# Designing a minibinder against ribosome-binding factor A

The surface covered by the binder combined a helix bearing charged side chains, a loop, exposed β-strands and part of the C-terminal helix. It belonged to ribosome-binding factor A from Candidatus Vogelbacteria, and the 92-residue binder lay across it mainly with its third and fourth helices.

Target sequence: MPDLHHHRLERSLTELVAKFINQEASTQSLVTVTRLKLSEDQYHADIYISVLPEAEERAALAFVKNHLSELRDYVKKQANFRSLPHFTVDLDYEEKARQMGS

Starting binder: MLSEKEVAKELIKILSEFLEIISRDLRSEEGKEKAKQLIKRLEELEASSGNSYEVRMIRIFMANLAEEILNSGDEEGPKKNLQKAIKFLKSN

Backbone model:
């Protein structure tokens, strides 16, 4: 059976994470959350971002990594979660490969 | 086909129109339909620009802002983020 609750939670987390990043990120770059993968046990959520311009990718990634605890607090305040996943973040290399490798 | 300058100008136009929709009422049926048309314009621009990575990323960015407004009702954050994106495109 499809797990619609799992997918709905992934979408909700994606929206909250995107909102946090857009409020806090530098004016030097545009950062888009292109994918979030919530583990099956829901204890881990892998955030994938894409950044424009490409030259700002390292700075944007470092910013999000350095603010993961603040992100967790933000998500907790915005929704009534009792058990939040632990977040990680990386660049969305699959999206870049998909664009180039078609 | 389209130059980088032409693409940037069209992106700015589309995002500015989206900002106007948010300011009027994105949650109305008219606002939702106009937003869908802007997404379609971004898809067409993506194709006309040789499948530009930048256009695709802006399309996802705009879609995420639309979802945030429709699900939460908070328009102020999305408006500021959209203005940031427009400013970024104008300065680059």
């Amino acid at each position: 059976m499809p797990d619609l609750h799992h997918h709905r939670l992934e979408r909700s987390l994606t929206e909250l994470v995107a909102k946090f990043i857009n409020q806090e990120a530098s004016t030097q770059s545009l950062v888009t959350v292109t994918r979030l993968k919530l583990s099956e046990d829901q204890y881990h959520a892998d955030i994938y971002i894409s950044v424009l311009p490409e030259a700002e990718e390292r700075a944007a990634l470092a910013f999000v990594k350095n603010h993961l605890s603040e992100l967790r607090d933000y998500v907790k305040k915005q929704a009534n979660f009792r058990s939040l996943p632990h977040f990680t973040v990386d660049l969305d290399y699959e999206e870049k490969a998909r664009q180039m490798g078609s | 086909m389209l130059s980088e300058k032409e693409v940037a100008k069209e992106l700015i136009k589309i995002l500015s129109e989206f900002l106007e929709i948010i300011s009027r009422d994105l949650r109305s049926e008219e606002g939702k339909e106009k937003a869908k048309q802007l997404i379609k314009r971004l898809e067409e621009l993506e194709a006309s620009s040789g499948n530009s990575y930048e256009v695709r990323m802006i399309r996802i960015f705009m879609a995420n802002l639309a979802e945030e407004i429709l699900n939460s009702g908070d328009e102020e954050g999305p408006k500021k983020n959209l203005q940031k994106a427009i400013k970024f495109l104008k300065s680059n």

All structures, and all verdicts on whether binding rose, fell or held, were computed rather than measured. Each candidate was built from and compared with the incumbent, the best design so far. Changed residues are the binder's; the residues they contact are the target's.

1. R56→E + K84→R. In helix 3, R56 formed a salt bridge with target E95; in helix 4, K84 hydrogen-bonded to the backbone of S26 and S29. Predicted binding was essentially unchanged, and the incumbent stayed. E56 sat near the like-charged E95 but paired with R98, perhaps an even exchange, while R84 kept the bond to S29.

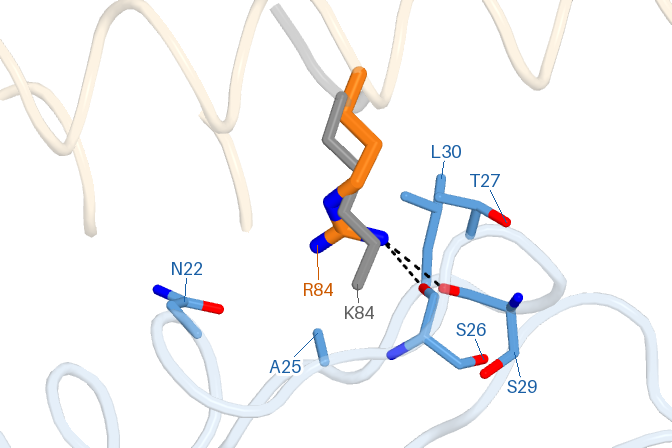
K84→R near target S26, T27 and S29, with the old side chain gray, the new one orange and target residues blue. Dashes in these pictures mark polar contacts in a single prediction; the text goes by what most predictions agree on, which may be fewer bonds.

2. N64→D + N71→L + F88→K. N64 hydrogen-bonded to the target's V33 backbone, N71 to E15, and F88 rested on L30, L52 and P53. The candidate underperformed in silico and was dropped. No reliable bound arrangement emerged, though lysine is plausibly a poor match for that nonpolar patch.

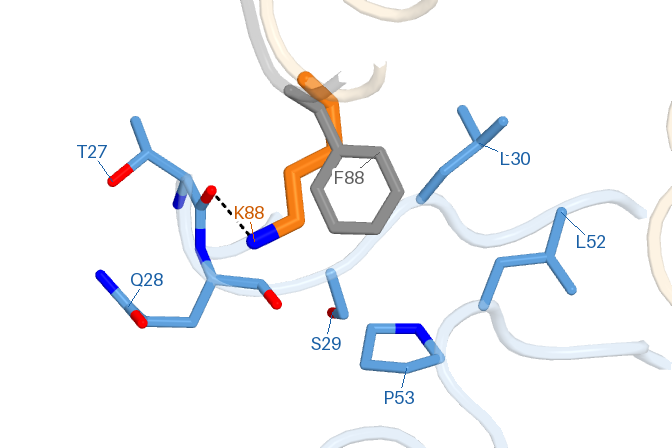
F88→K near target L30, L52 and P53.

3. E54→L + M57→L + F61→Y. Along helix 3, E54 lay against target L52, M57 covered T32, S50 and L52, and F61 only grazed N22, V31 and T32. The combination was computed to be favorable and became the incumbent. Y61 packed against N22, L30 and T32, L57 retained S50 and L52, and L54 merely brushed L52. Fuller packing at 61 and removal of a charge beside L52 may both have helped.

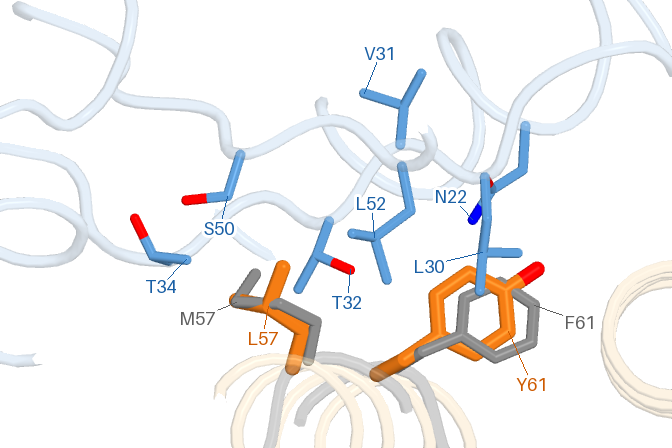
M57→L and F61→Y near target N22, L30, T32, S50 and L52.

4. Y53→R. This helix 3 tyrosine contacted target L52, E95, K96 and Q99. The change was predicted to boost binding and was kept. Arginine gave up L52 but held the other contacts and added a salt bridge to E95. Its long, positively charged side chain probably suited this polar edge.

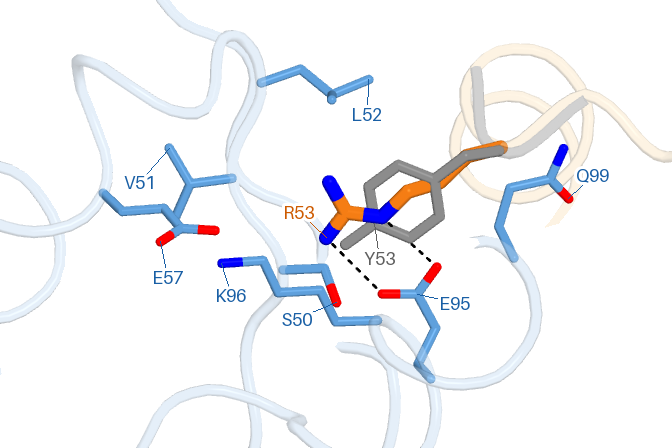
Y53→R near target L52, E95, K96 and Q99.

5. G50→M + N51→Y + I60→V. The two loop residues skimmed target Q99, while I60 in helix 3 covered T32 and T34. The result was a predicted loss, and the incumbent stood. Neither enlarged loop residue found a lasting partner, and the shorter V60 missed T34, suggesting thinner packing on the strand.

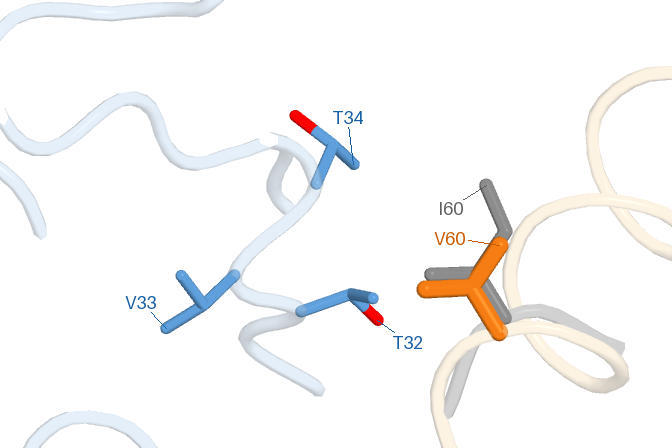
I60→V near target T32 and T34.

6. N51→H + L57→H. N51 hardly reached target Q99, whereas L57 sat against S50, L52 and E95. The pair was computed to be strongly unfavorable and was discarded. H51 made no lasting contact. H57 gained hydrogen bonds to L30, T32 and S50, but binder R53 lost its E95 salt bridge. The new bonds may not have repaid the cost of burying a polar ring.

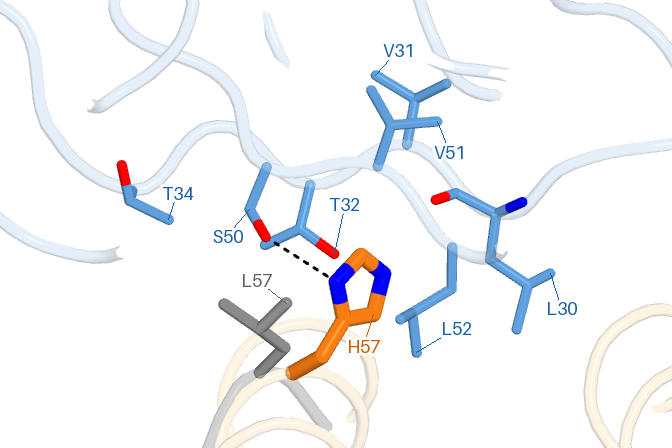
L57→H near target L30, T32, S50 and L52.

7. R53→Y + Y61→F + N64→Q. R53 paired with target E95, Y61 covered N22, L30, V31 and T32, and N64 bonded to the V33 backbone. These changes were predicted to diminish binding and were rejected. Q64 preserved its bond, but the salt bridge at 53 vanished and F61 packed only on L30. Undoing the gain of candidate 4 probably contributed.

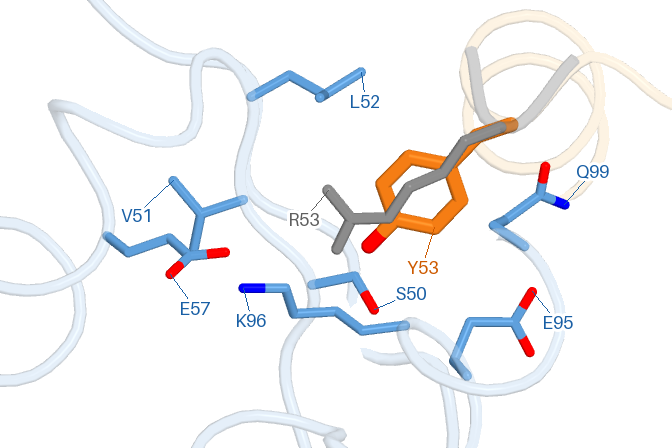
R53→Y near target L52, E95 and Q99.

8. R53→D + Y61→K. The arginine engaged target E95, and the tyrosine spanned N22 and the strand around L30. This candidate underperformed badly in silico and was set aside. Its placement was too uncertain to read contacts, but aspartate would be expected to repel E95, and lysine lacks a ring's broad packing face.

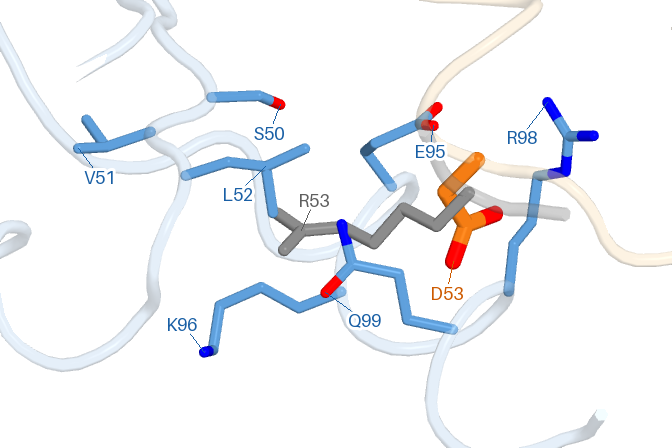
R53→D near target E95, K96 and Q99.

9. S52→P + I58→V. In helix 3, S52 grazed target Q99 and I58 rested on L30. A predicted gain made this the incumbent. The contacts did not explain it: P52 had no steady partner and V58 scarcely reached L30, although binder L57 gained a backbone hydrogen bond to T32. Proline may have stabilized the start of the helix.

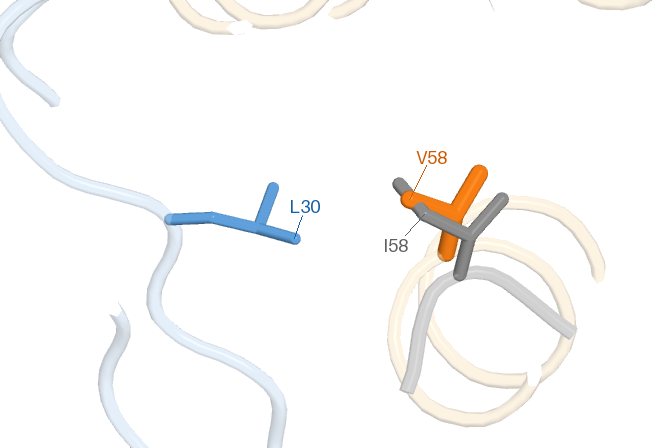
I58→V near target L30.

10. K9→E + G77→S + N81→S. K9 in helix 1 and G77 in a loop had no steady target partners; N81 in helix 4 touched N22. The candidate outperformed the incumbent in silico and replaced it. S81 stayed against N22, and E9 made no lasting contact. A new hydrogen bond from S77 to Q23 was a plausible contributor.

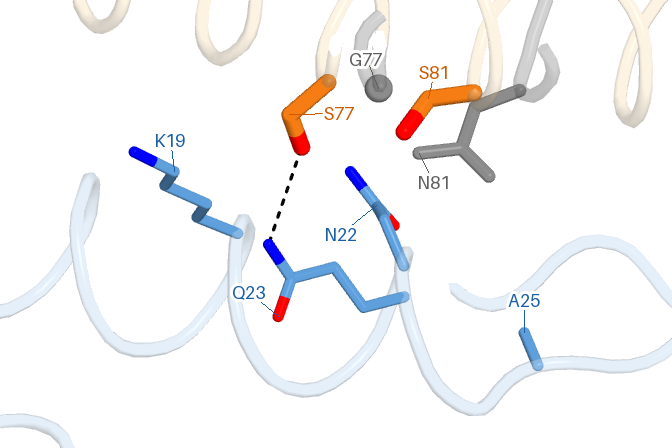
G77→S and N81→S near target N22 and Q23.

11. L57→K + E68→M. L57 packed against target S50, L52 and E95, and E68, farther along helix 3, formed a salt bridge with K19. The predicted loss was large, so neither change was kept. No dependable complex was modelled; burying a lysine while removing an ion pair could account for that.

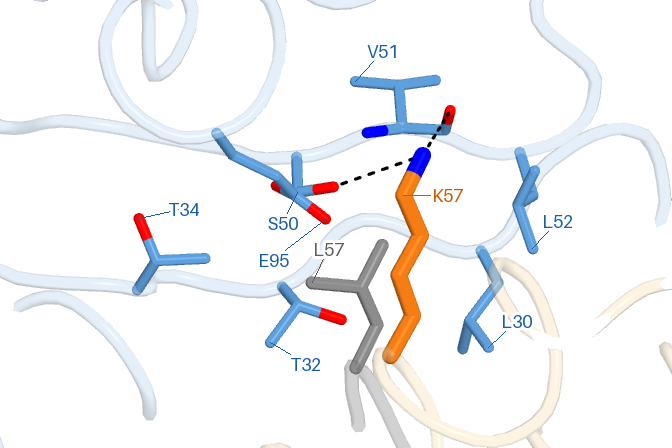
L57→K near target S50, L52 and E95.

12. P52→A + E67→K + E68→M. P52 brushed target Q99, while E67 and E68 paired with R11 and K19. The set was computed to be unfavorable, leaving the incumbent in place. A52 still brushed Q99, K67 grazed E15, and M68 lay on A18 and K19. That packing apparently could not replace the salt bridges.

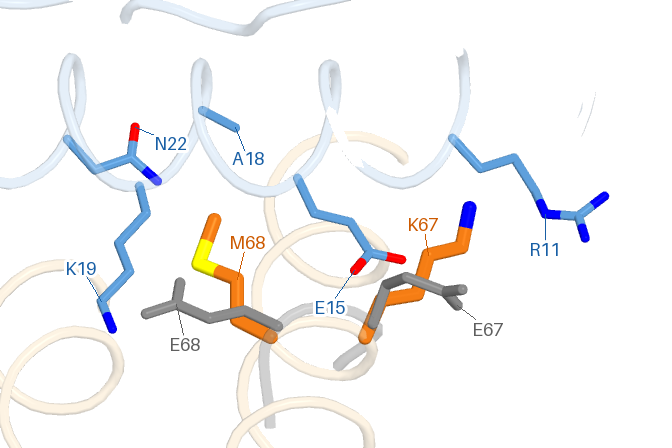
E67→K and E68→M near target R11, E15, A18 and K19.

13. P52→S + Y61→F + F88→L. P52 skimmed target Q99, Y61 covered N22 and L30, and F88 spanned Q28, S29, L30, L52 and P53. Together they were predicted to diminish binding sharply and were abandoned. F61 lost N22, and L88 no longer reached L52 or P53, suggesting that leucine was too small for this patch.

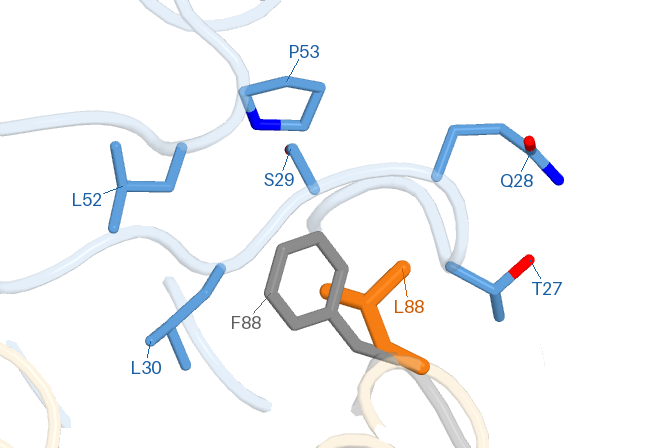
F88→L near target L30, L52 and P53.

14. L57→N + I60→L + E67→H. L57 and I60 covered the target's strands, and E67 paired with R11. The candidate underperformed by a wide margin in silico and was rejected. N57 hydrogen-bonded to S50 but packed less, L60 lost T32, and H67 lost the salt bridge. Again, a polar side chain at 57 seemed a poor substitute for leucine.

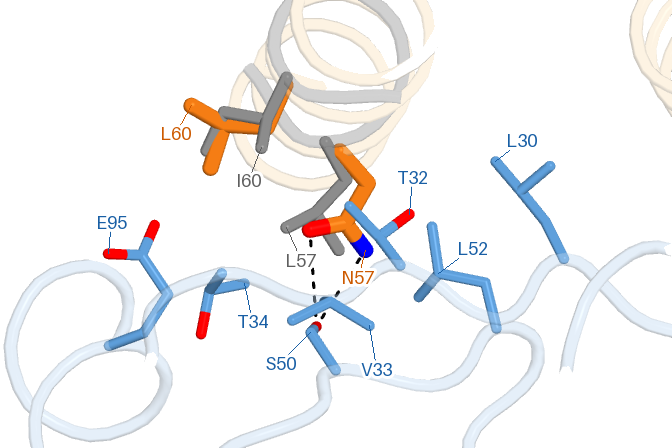
L57→N and I60→L near target T32, T34, S50 and L52.

15. L54→I + A85→R + F88→Y. L54 touched target L52, A85 in helix 4 grazed L30, and F88 reached across to L52 and P53. A large predicted loss left the incumbent standing. I54 added L30, and R85 bonded to T32 and the V31 backbone, but Y88 lost L52 and P53. The bulky arginine or the added hydroxyl may have disturbed the fit around L30.

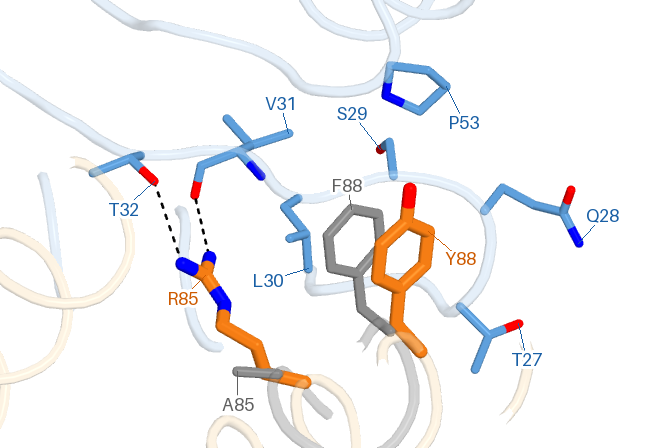
A85→R and F88→Y near target L30, V31, T32 and P53.

16. R56→V. The arginine paired with target E95 but also lay beside the like-charged R98. The change was computed to be neutral and was not adopted. Valine touched only Q99. As with candidate 1, the position seemed tolerant, perhaps because arginine's attraction and repulsion roughly cancelled.

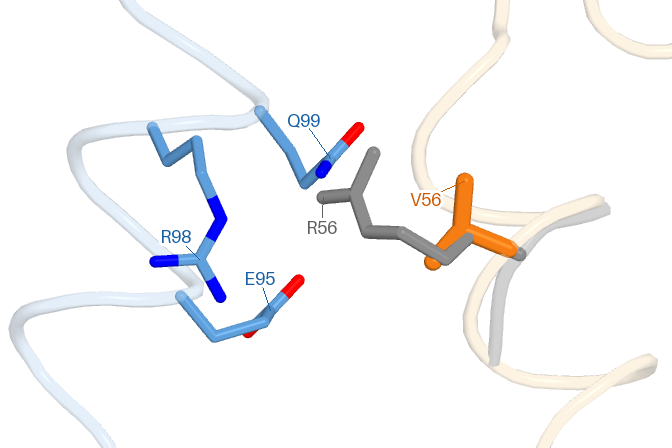
R56→V near target E95, R98 and Q99.

17. L57→A + E67→D + E68→Q. The leucine covered target S50, L52 and E95, and the glutamates paired with R11 and K19. The combination was predicted to diminish binding and was dropped. A57 kept only its backbone bond to T32, D67 hardly reached R11, and Q68 touched K19 without an ion pair. Reach as well as charge appeared to matter.

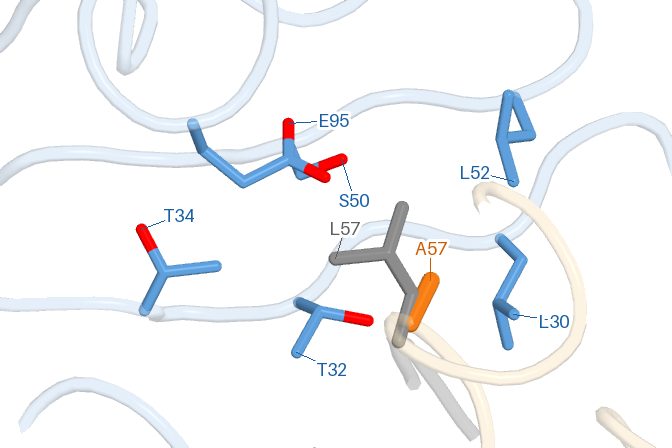
L57→A near target T32, S50, L52 and E95.

18. N71→D + S81→G + A85→V. N71, late in helix 3, now lacked a steady partner; S81 touched target N22, and A85 grazed L30. The changes were computed to be favorable and were carried forward. V85 packed on L30, and binder Y61, L65 and P78 gained contacts with N22. Glycine may have let the helices settle closer, outweighing D71's proximity to the like-charged E15.

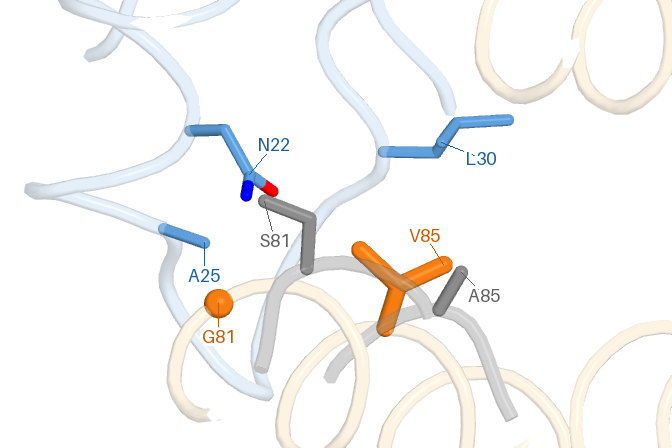
S81→G and A85→V near target N22, A25 and L30.

19. R53→K + Y61→F + P78→F. R53 paired with target E95, while Y61 and the backbone of P78 in helix 4 hydrogen-bonded to N22. The predicted loss was severe, and the incumbent remained. K53 made no salt bridge, F61 packed but lacked the bonding hydroxyl, and F78 had no lasting contact. Losing these polar anchors together was the likely cause.

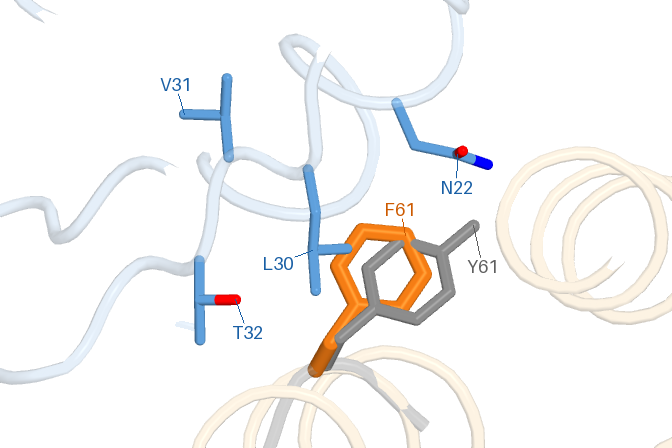
Y61→F near target N22, L30 and T32.

Candidate 18 was the best overall and far outperformed the starting binder in silico, with a confidently modelled interface. It carried K9→E, S52→P, Y53→R, E54→L, M57→L, I58→V, F61→Y, N71→D, G77→S, N81→G and A85→V.

Final binder: MLSEKEVAEELIKILSEFLEIISRDLRSEEGKEKAKQLIKRLEELEASSGNPRLVRLVRIYMANLAEEILDSGDEESPKKGLQKVIKFLKSN

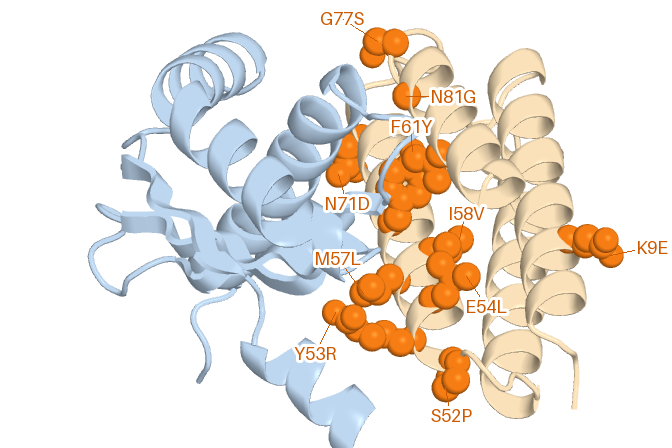
The final complex, with the target pale blue, the binder pale orange and side chains that differ from the start as orange spheres.

The predictions favored a nonpolar center with matched charges at its edges. Binder L57 and I60 covered the target's strands around T32, S50 and L52, while V85 and F88 covered L30, with the phenylalanine extending to L52 and P53. Target N22 was best served by tyrosine at 61 and, apparently, a small residue at 81, and binder N64 bonded to the V33 backbone. At the edges, the models preferred arginine at 53 for target E95 and glutamates at 67 and 68 for R11 and K19; position 56 was forgiving.

The predictions argued against polar or very small residues at 57, replacing the rings at 61 or 88, and shortening, neutralizing or reversing the paired charges. Only the changes at 53 and 56 were tested alone, so the other preferences remain inferences from combinations.